User: The target is the succinate dehydrogenase iron-sulfur subunit from Enterobacteriaceae.

Target sequence: MGTTRWEKRNIAEAIPIWKEELCTQCNHCVAACPHSAIRAKVVSPEAMEHAPASLHSLDVKSRDMRGQKYVLQVAPEDCTGCNLCVEVCPAKDRQNPEIKAINMMSRP

Starting binder: HLYELFERRFRGSGRAYQLVSIIFLNGDIFGVDFDDLAALFDGSPSSRRFVRRIRRRMVRYFRRQLKRRVARRVIRNINYRFDEFLRYLDQ

Co-folded model of the target and the binder:
Amino acid sequence: MGTTRWEKRNIAEAIPIWKEELCTQCNHCVAACPHSAIRAKVVSPEAMEHAPASLHSLDVKSRDMRGQKYVLQVAPEDCTGCNLCVEVCPAKDRQNPEIKAINMMSRP
Amino acid sequence: HLYELFERRFRGSGRAYQLVSIIFLNGDIFGVDFDDLAALFDGSPSSRRFVRRIRRRMVRYFRRQLKRRVARRVIRNINYRFDEFLRYLDQ
């Protein structure tokens, strides 16, 4: 079906995965995503008590929201695999600068 | 709480919601005083000037931080979000 390639294939082989321990909460990836697949949320500690244990969070760095939690979420169904979020991420691992706070990784 | 009010107002628009999150979390980089953020709700001419100032500063920031081709793509996405945000202010 060469003539219908304009229908989007939503199957990205690799999607962004958040490595929260490196994240500086700059939100470059949120700003960059053309499909709004990457979302930053501010969540109360009380709401986090009811969240799944697998949900990763950080203490919010902004002084104006001290005491809140920062969560970065990726909607994989909206991701096209374009890599722009990784390109704009400034937060690198010191020993392995190819590793950032957000990386394209194969779907599980 | 002011962030919770923004979240409720913009929950139905992913682009506007994401823009609000960036402004609340990183507004100091763009010269936004947190105490002034309530002005974003009222849709007044001064509120719109405030939004346009934030847009200009955000655009300038990404032009300086990124290579030209990447910056152009990011700025296009930012402008779409600001357009949606301005529409929500009219509601």

Advisor: All structures here are computed, and every verdict on binding comes from a prediction about the interface, not a measurement.

User: The first step is R15T/R73F/N77A/R81F. The binder's Arg15 grazes the target's Ser36, Arg73 rests on Leu84, and Asn77 and Arg81 hydrogen-bond to the target backbone from Val30 to Cys33. What happens?

Advisor: The model finds this design less likely to bind, so the start remains the parent. Phe73 shifts to the target's Pro34, while Ala77 and Phe81 make no lasting contact. Neither side chain can donate a hydrogen bond, which may contribute.

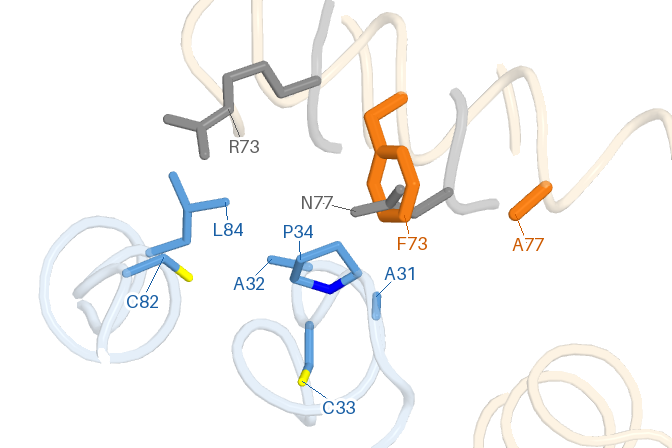
R73F and N77A near the target's Ala32, Pro34 and Leu84, with old side chains gray, new ones orange and target residues blue. These views use one predicted model apiece and draw its polar contacts as dashes; the description keeps to bonds found in a majority of the models.

User: And F34Y/V70T? Phe34 lies against the target's Asp64 and Met65, and Val70 only brushes Leu84, Glu87 and Val88.

Advisor: Binding is predicted to be less likely, and the parent stays. Thr70 hydrogen-bonds to the target's Glu87, but Tyr34 loses contact. The binder also docks differently, making either substitution hard to blame.

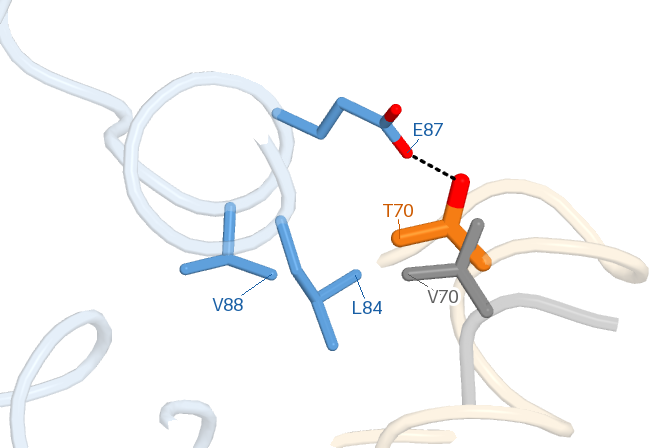
V70T beside the target's Leu84, Glu87 and Val88.

User: What about Y3Q/R15A? Tyr3 covers the target's Val42 and Met65, while Arg15 skims Ser36.

Advisor: By the model, it is less likely to bind and is dropped. Gln3 hydrogen-bonds to the target backbone at Ala40 and Val42 and leans on Lys41, but gives up the old packing. That hydrophobic patch probably prefers a less polar cover.

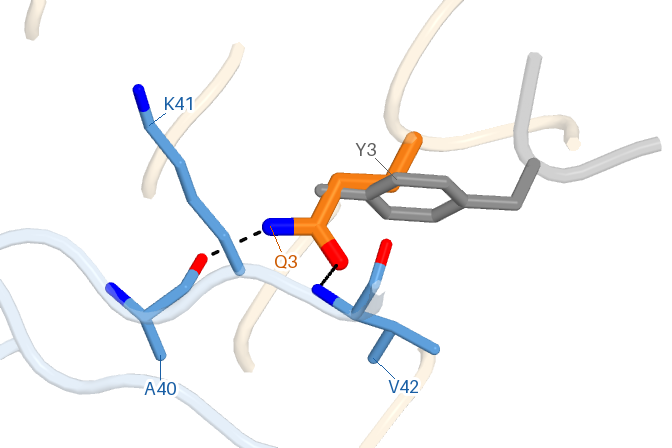
Y3Q near the target's Ala40, Lys41 and Val42, with the old binder laid onto the new pose.

User: Next is Q18N/L66F. Gln18, in helix 2, touches the target's Val30 and hydrogen-bonds to Ser36 and the Ile38 backbone. Leu66, in a loop, meets Val88.

Advisor: This one is more likely to bind, by the model, and becomes the parent. The shorter Asn18 releases the target's Ser36 but keeps Val30 and the Ile38 bond. Phe66 spans His28 and Val88, plausibly burying more surface, though the gain belongs to the pair.

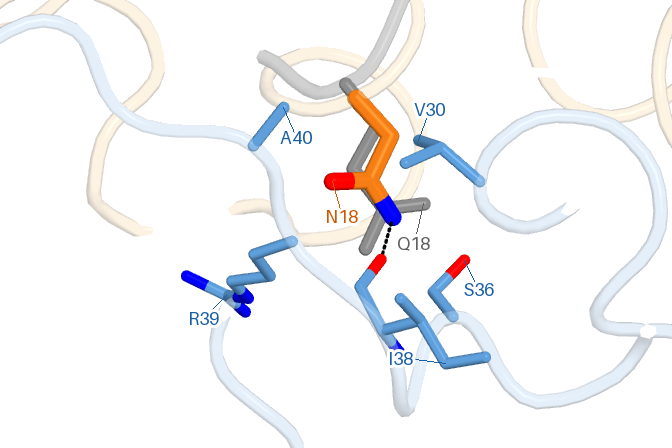
Q18N among the target's Val30, Ser36 and Ile38.

User: How about Y3M/G14P/K67S? Tyr3 now bonds to the target's Val42 backbone as well as packing there. Gly14 grazes Ser36 and Arg39, and Lys67 has no regular partner.

Advisor: The predicted chance of binding hardly moves, so the parent stands. Met3 loses the hydrogen bond but still covers the target's Val42 and Met65, suggesting that a flexible hydrophobic chain can serve. Pro14 and Ser67 add no contacts.

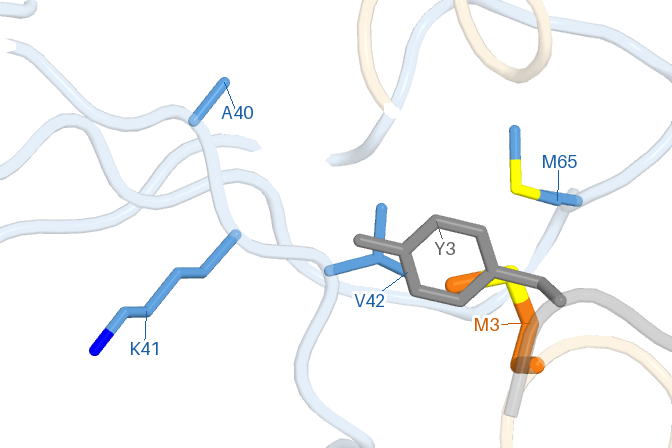
Y3M beside the target's Val42 and Met65.

User: And F24G/N77H? Phe24 lightly touches the target's Ser62 and Met65. Asn77 bonds to the Ala32 backbone and rests on Pro34.

Advisor: The model rates it less likely to bind, and it is set aside. His77 keeps the target's Pro34 without the hydrogen bond, and the binder's Ser21 loses its bond to the target's Ala40. Glycine may also loosen helix 2, which carries Ser21.

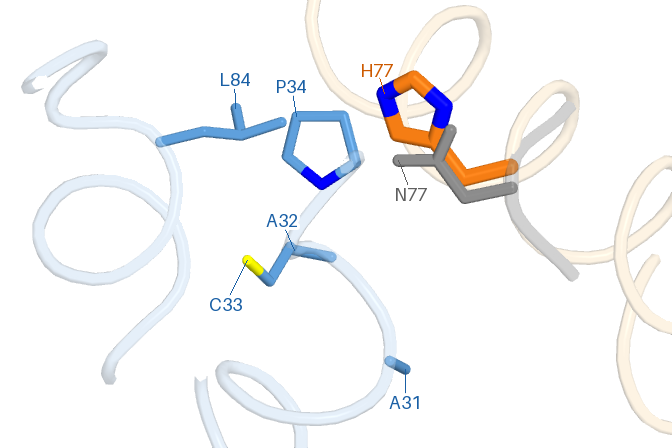
N77H near the target's Ala32 and Pro34.

User: What does H1N/E4D/F62Y do? His1 and Glu4 have no steady contacts, and Phe62 sits on the target's His28 and Ala31.

Advisor: Binding becomes more likely in the prediction, making this the new parent. Tyr62 retains only the target's Ala31, Asn1 grazes Gln68, and Asp4 stays free. These contacts do not explain the gain.

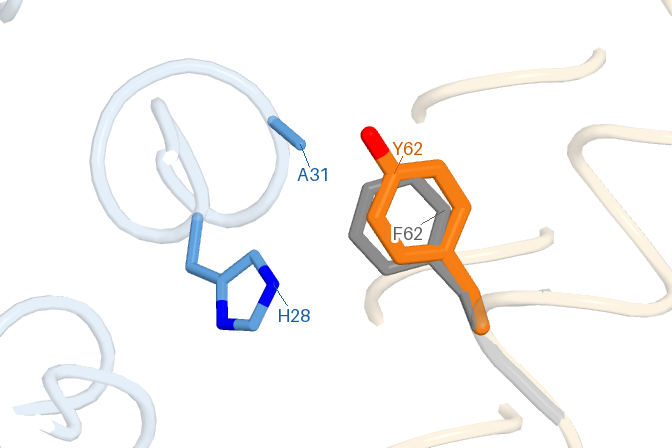
F62Y beside the target's His28 and Ala31.

User: Then F24Y/R73M? Phe24 is still at the fringe of the target's Ser62 and Met65, and Arg73 lies on Leu84.

Advisor: The design is far less likely to bind, by the model, and is discarded. Tyr24 settles on the target's Met65, and Met73 keeps Leu84. However, the binder's Phe34 loses the target's Met65, and Asn18 loses its Ile38 bond. Tyr24 may disturb its neighbours, though removing the charge at 73 could also matter.

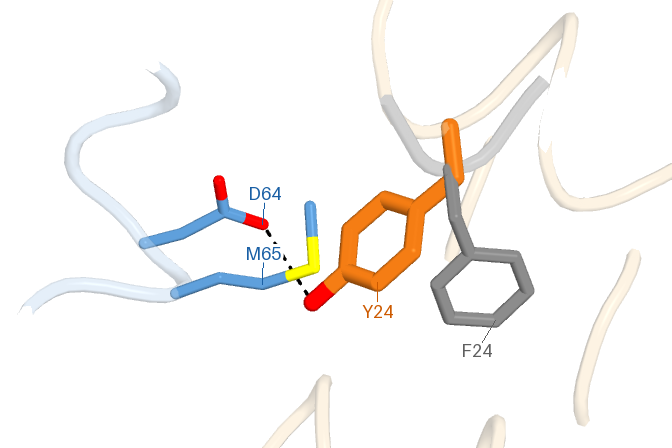
F24Y near the target's Asp64 and Met65.

User: What about S13R/F34Y/D35R/R81M? Ser13 and Asp35 have no stable partners. Phe34 touches the target's Asp64 and Met65, while Arg81 packs against Ala31 and bonds to the backbone of Val30, Ala31 and Cys33.

Advisor: The model considers this more likely to bind, and all four substitutions enter the parent. Met81 keeps only the target's Ala31, so the arginine's hydrogen bonds appear dispensable. Tyr34 keeps Asp64, and neither new arginine makes steady contact. The binder's Arg15 gains a bond to the target's Pro34 backbone, and Ser21 packs against Ala40. Helix 2 may be better seated, but no substitution can be singled out.

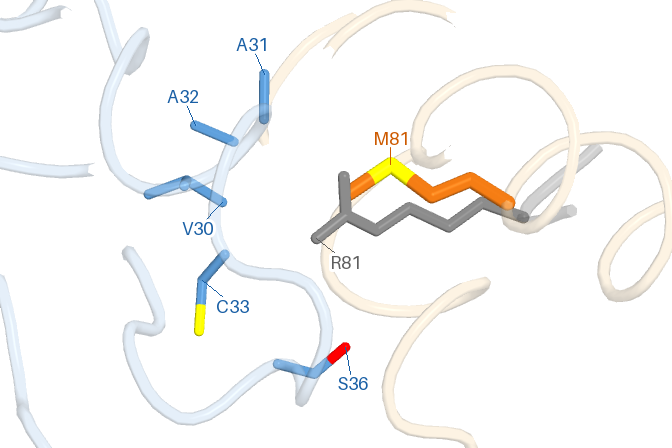
R81M by the target's Val30, Ala31 and Cys33.

User: And N18R/Y62W? Asn18 touches the target's Val30 and Arg39 and bonds to the Ile38 backbone. Tyr62 rests on Ala31.

Advisor: Its modelled chance of binding falls, so the parent is kept. Arg18 bonds to the target's Val30, Cys33 and Ser36 instead of Ile38, and Trp62 spreads over His28, Ala31 and Val88. The binder's Ile78 loses Ala31, so the added bulk may displace useful contacts.

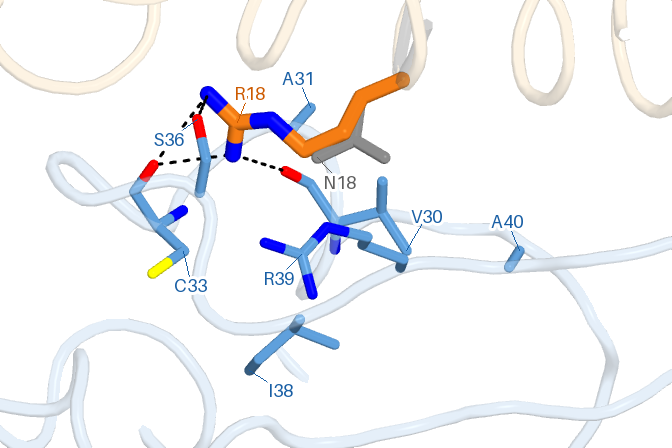
N18R among the target's Val30, Cys33, Ser36 and Ile38.

User: How does R69W/N77Q fare? Arg69 forms a salt bridge with the target's Glu87, and Asn77 now bonds to the backbone of Ala31 and Cys33.

Advisor: It is about as likely to bind as the parent, by the model, and is not adopted. Trp69 has no steady contact, and Gln77 simply rests on the target's Pro34. Neither the salt bridge nor those hydrogen bonds seem essential.

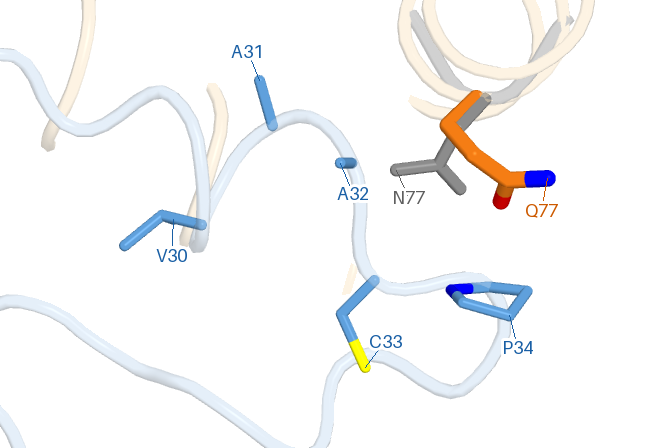
N77Q near the target's Ala31, Cys33 and Pro34.

User: Next comes Y17Q/Q65H/V74I/N77Y. Tyr17 lies along the target's Lys41, Gln65 brushes His28, Val74 covers Ala31 and Ala32, and Asn77 bonds to the adjoining backbone.

Advisor: The prediction makes binding less likely, leaving the parent in place. Gln17 and His65 contribute little contact, and Ile74 keeps both target alanines. Tyr77 touches the target's Ala31 and Pro34 and bonds to Ser36, but the binder's Arg15 and Ile78 lose their contacts. A ring may crowd this spot.

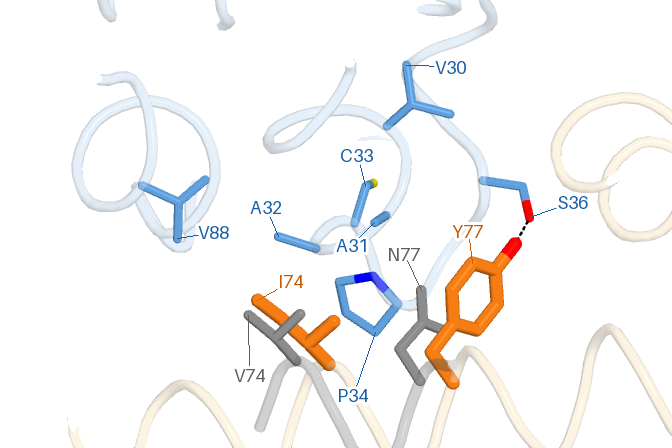
N77Y and V74I around the target's Ala31, Ala32, Pro34 and Ser36.

User: And Y17L/R69A, at the contacts with the target's Lys41 and Glu87?

Advisor: The model sees essentially the same likelihood of binding, and the parent carries on. Neither Leu17 nor Ala69 holds on to the target, so both old contacts look peripheral. An exposed salt bridge often adds little because water competes for its charges.

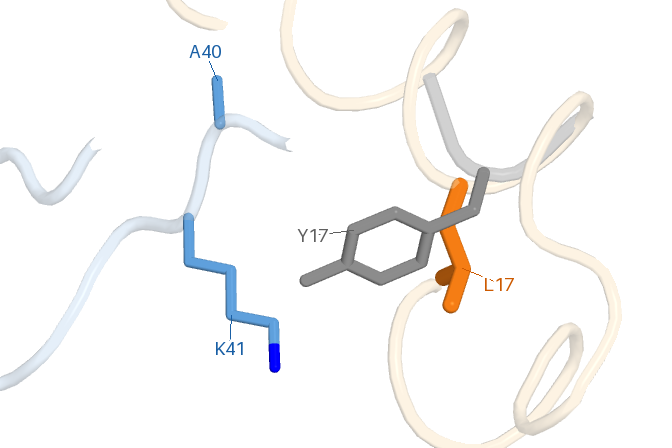
Y17L beside the target's Ala40 and Lys41.

User: What about G14P/V70T? Gly14 skims the target's Ser36, and Val70 skims Leu84, Glu87 and Val88.

Advisor: Binding is predicted to be neither more nor less likely, so the parent is unchanged. Pro14 packs against the target's Ser36, and Thr70 bonds to Glu87. The binder's Arg15 bond and Arg69 salt bridge disappear, which suggests an even trade.

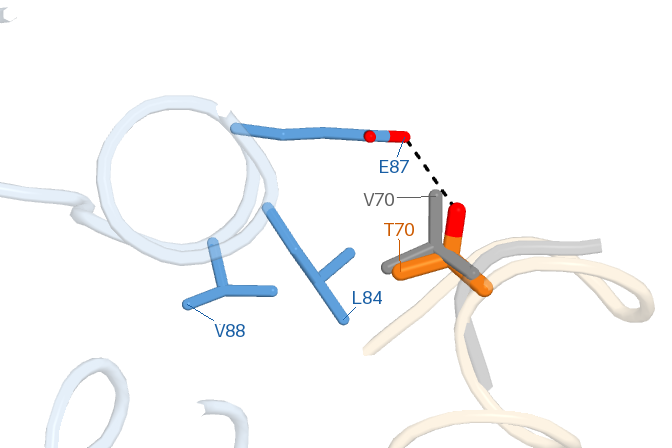
V70T next to the target's Leu84, Glu87 and Val88.

User: Then N18I/N77W/M81W? Asn18 bonds to the target's Ile38 backbone and Asn77 to that of Ala31 and Cys33, while Met81 rests on Ala31.

Advisor: This design is less likely to bind, according to the model, and is passed over. Ile18 touches the target's Val30, Ser36 and Arg39, but its side chain cannot hydrogen-bond. Neither tryptophan packs firmly, and the binder's Ser21 loses the target's Ala40. Lost polar anchoring and excess bulk could both contribute.

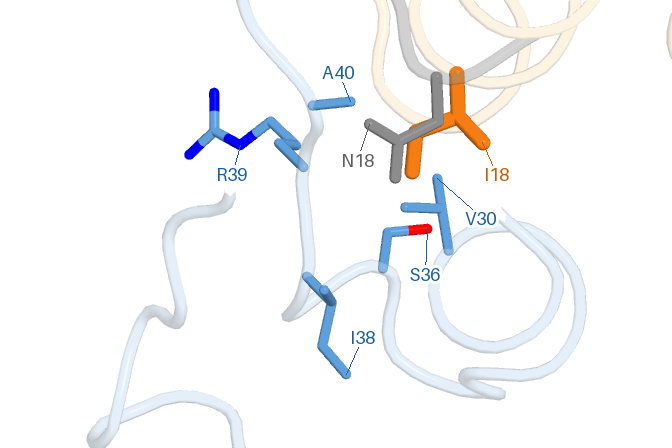
N18I among the target's Val30, Ser36, Ile38 and Arg39.

User: And S21D/I22F/L25F/Y34F? Ser21 bonds to the target's Ala40 backbone, Ile22 covers Val30 and Ala31, Leu25 meets Val42, Met65 and Tyr70, and Tyr34 touches Asp64.

Advisor: By the model, binding is far less likely, and none of these is kept. Asp21 bonds to the target's Asn27 instead, Phe22 trades Val30 for Asn27, Phe25 loses Met65, and Phe34 keeps Asp64. The binder's Asn18 and Asn26 also lose their original hydrogen bonds. The middle of helix 2 probably fits too closely for this much added bulk and charge.

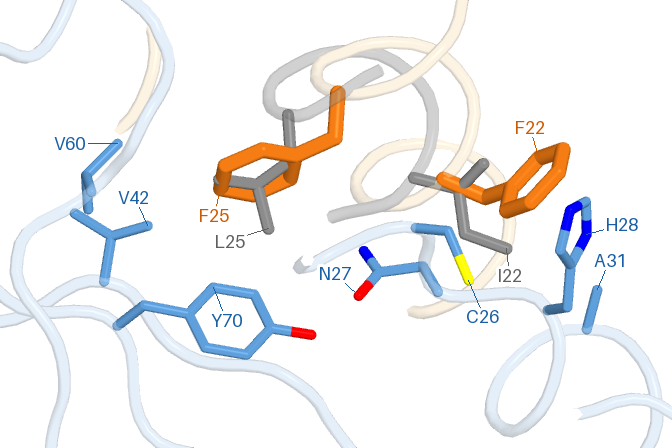
L25F and I22F facing the target's Asn27, Ala31, Val42 and Tyr70.

User: How about F24W/L25F/Y34I/Y61R? Phe24 grazes the target's Ser62 and Met65, Leu25 sits against Val42, Met65 and Tyr70, Tyr34 touches Asp64, and Tyr61 hydrogen-bonds to His28.

Advisor: The computed chance of binding drops, and the parent holds. Trp24 reaches the target's Met65, Phe25 extends to Ala40, Lys41 and Val60, and Ile34 keeps Asp64. Yet Arg61 lets go of His28, and the binder's Tyr3 loses Met65. The wider packing apparently fails to repay those losses.

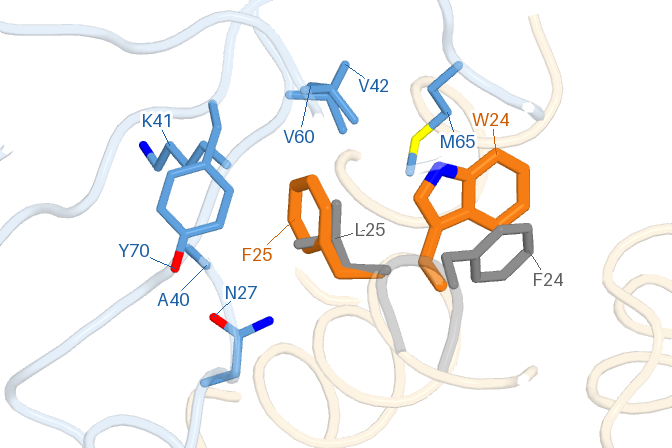
L25F and F24W near the target's Val42, Val60, Met65 and Tyr70.

User: And Y3F/Y61Q/M81W? Tyr3 covers the target's Val42 and Met65 and bonds to the Val42 backbone, Tyr61 bonds to His28, and Met81 touches Ala31.

Advisor: The model judges it less likely to bind, so it is not carried forward. Phe3 keeps the packing without the hydrogen bond, Trp81 touches the target's Val30 and Ala31, and Gln61 loses His28. Since Met3 is tolerated without that bond, position 61 or 81 seems the likelier cause.

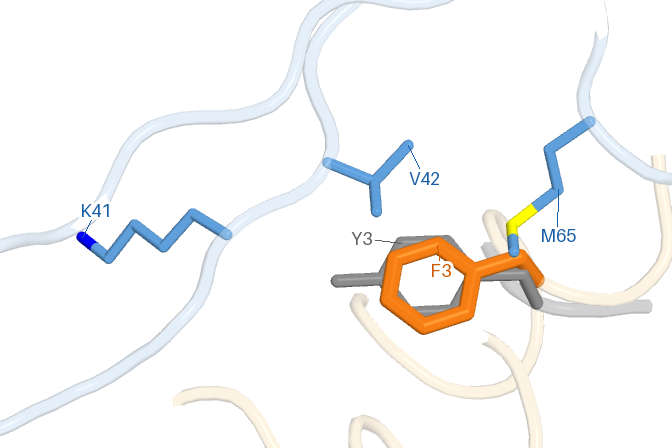
Y3F beside the target's Lys41, Val42 and Met65.

User: Which design is best overall, and what does this target want?

Advisor: The best combines Q18N/L66F, H1N/E4D/F62Y and S13R/F34Y/D35R/R81M. It is far more likely to bind than the start, by the model, and its interface is predicted with confidence.

Final binder: NLYDLFERRFRGRGRAYNLVSIIFLNGDIFGVDYRDLAALFDGSPSSRRFVRRIRRRMVRYYRRQFKRRVARRVIRNINYMFDEFLRYLDQ

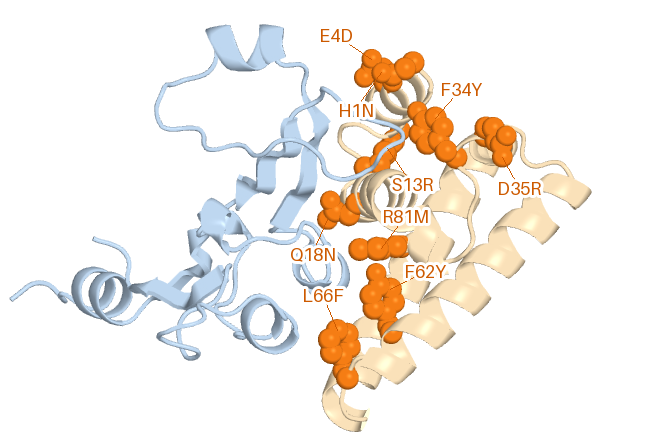
The final complex, with the target pale blue, the binder pale orange and side chains that differ from the start as orange spheres.

Because substitutions come in groups, each positional preference is an inference. The predictions favor compact polar side chains on the binder's helix 2: Asn18, Ser21 and Asn26, bonding to the target backbone at Ile38, Ala40 and Gln25. Between them, medium aliphatic residues suit the target, with Ile22 on its Val30 and Ala31, and Leu25 on its Val42, Met65 and Tyr70. Binder position 3 takes tyrosine or methionine over the target's Val42 and Met65.

Around the target's His28, Ala31 and Val88, the predictions favor the binder's aromatic Tyr61, Tyr62 and Phe66. Helix 5 covers the target's Ala31 with the nonpolar Val74, Ile78 and Met81, suits an amide at 77, and keeps Arg73 on the target's Leu84. The binder's Tyr17 and Arg69 appear replaceable.

The predictions disfavor designs with rings at binder positions 22, 25, 77 or 81, tryptophan at 62, or replacements for Phe24, Tyr61 or Arg73. They also warn against extra contacts that come at the cost of the hydrogen bond to the target's Ile38 backbone.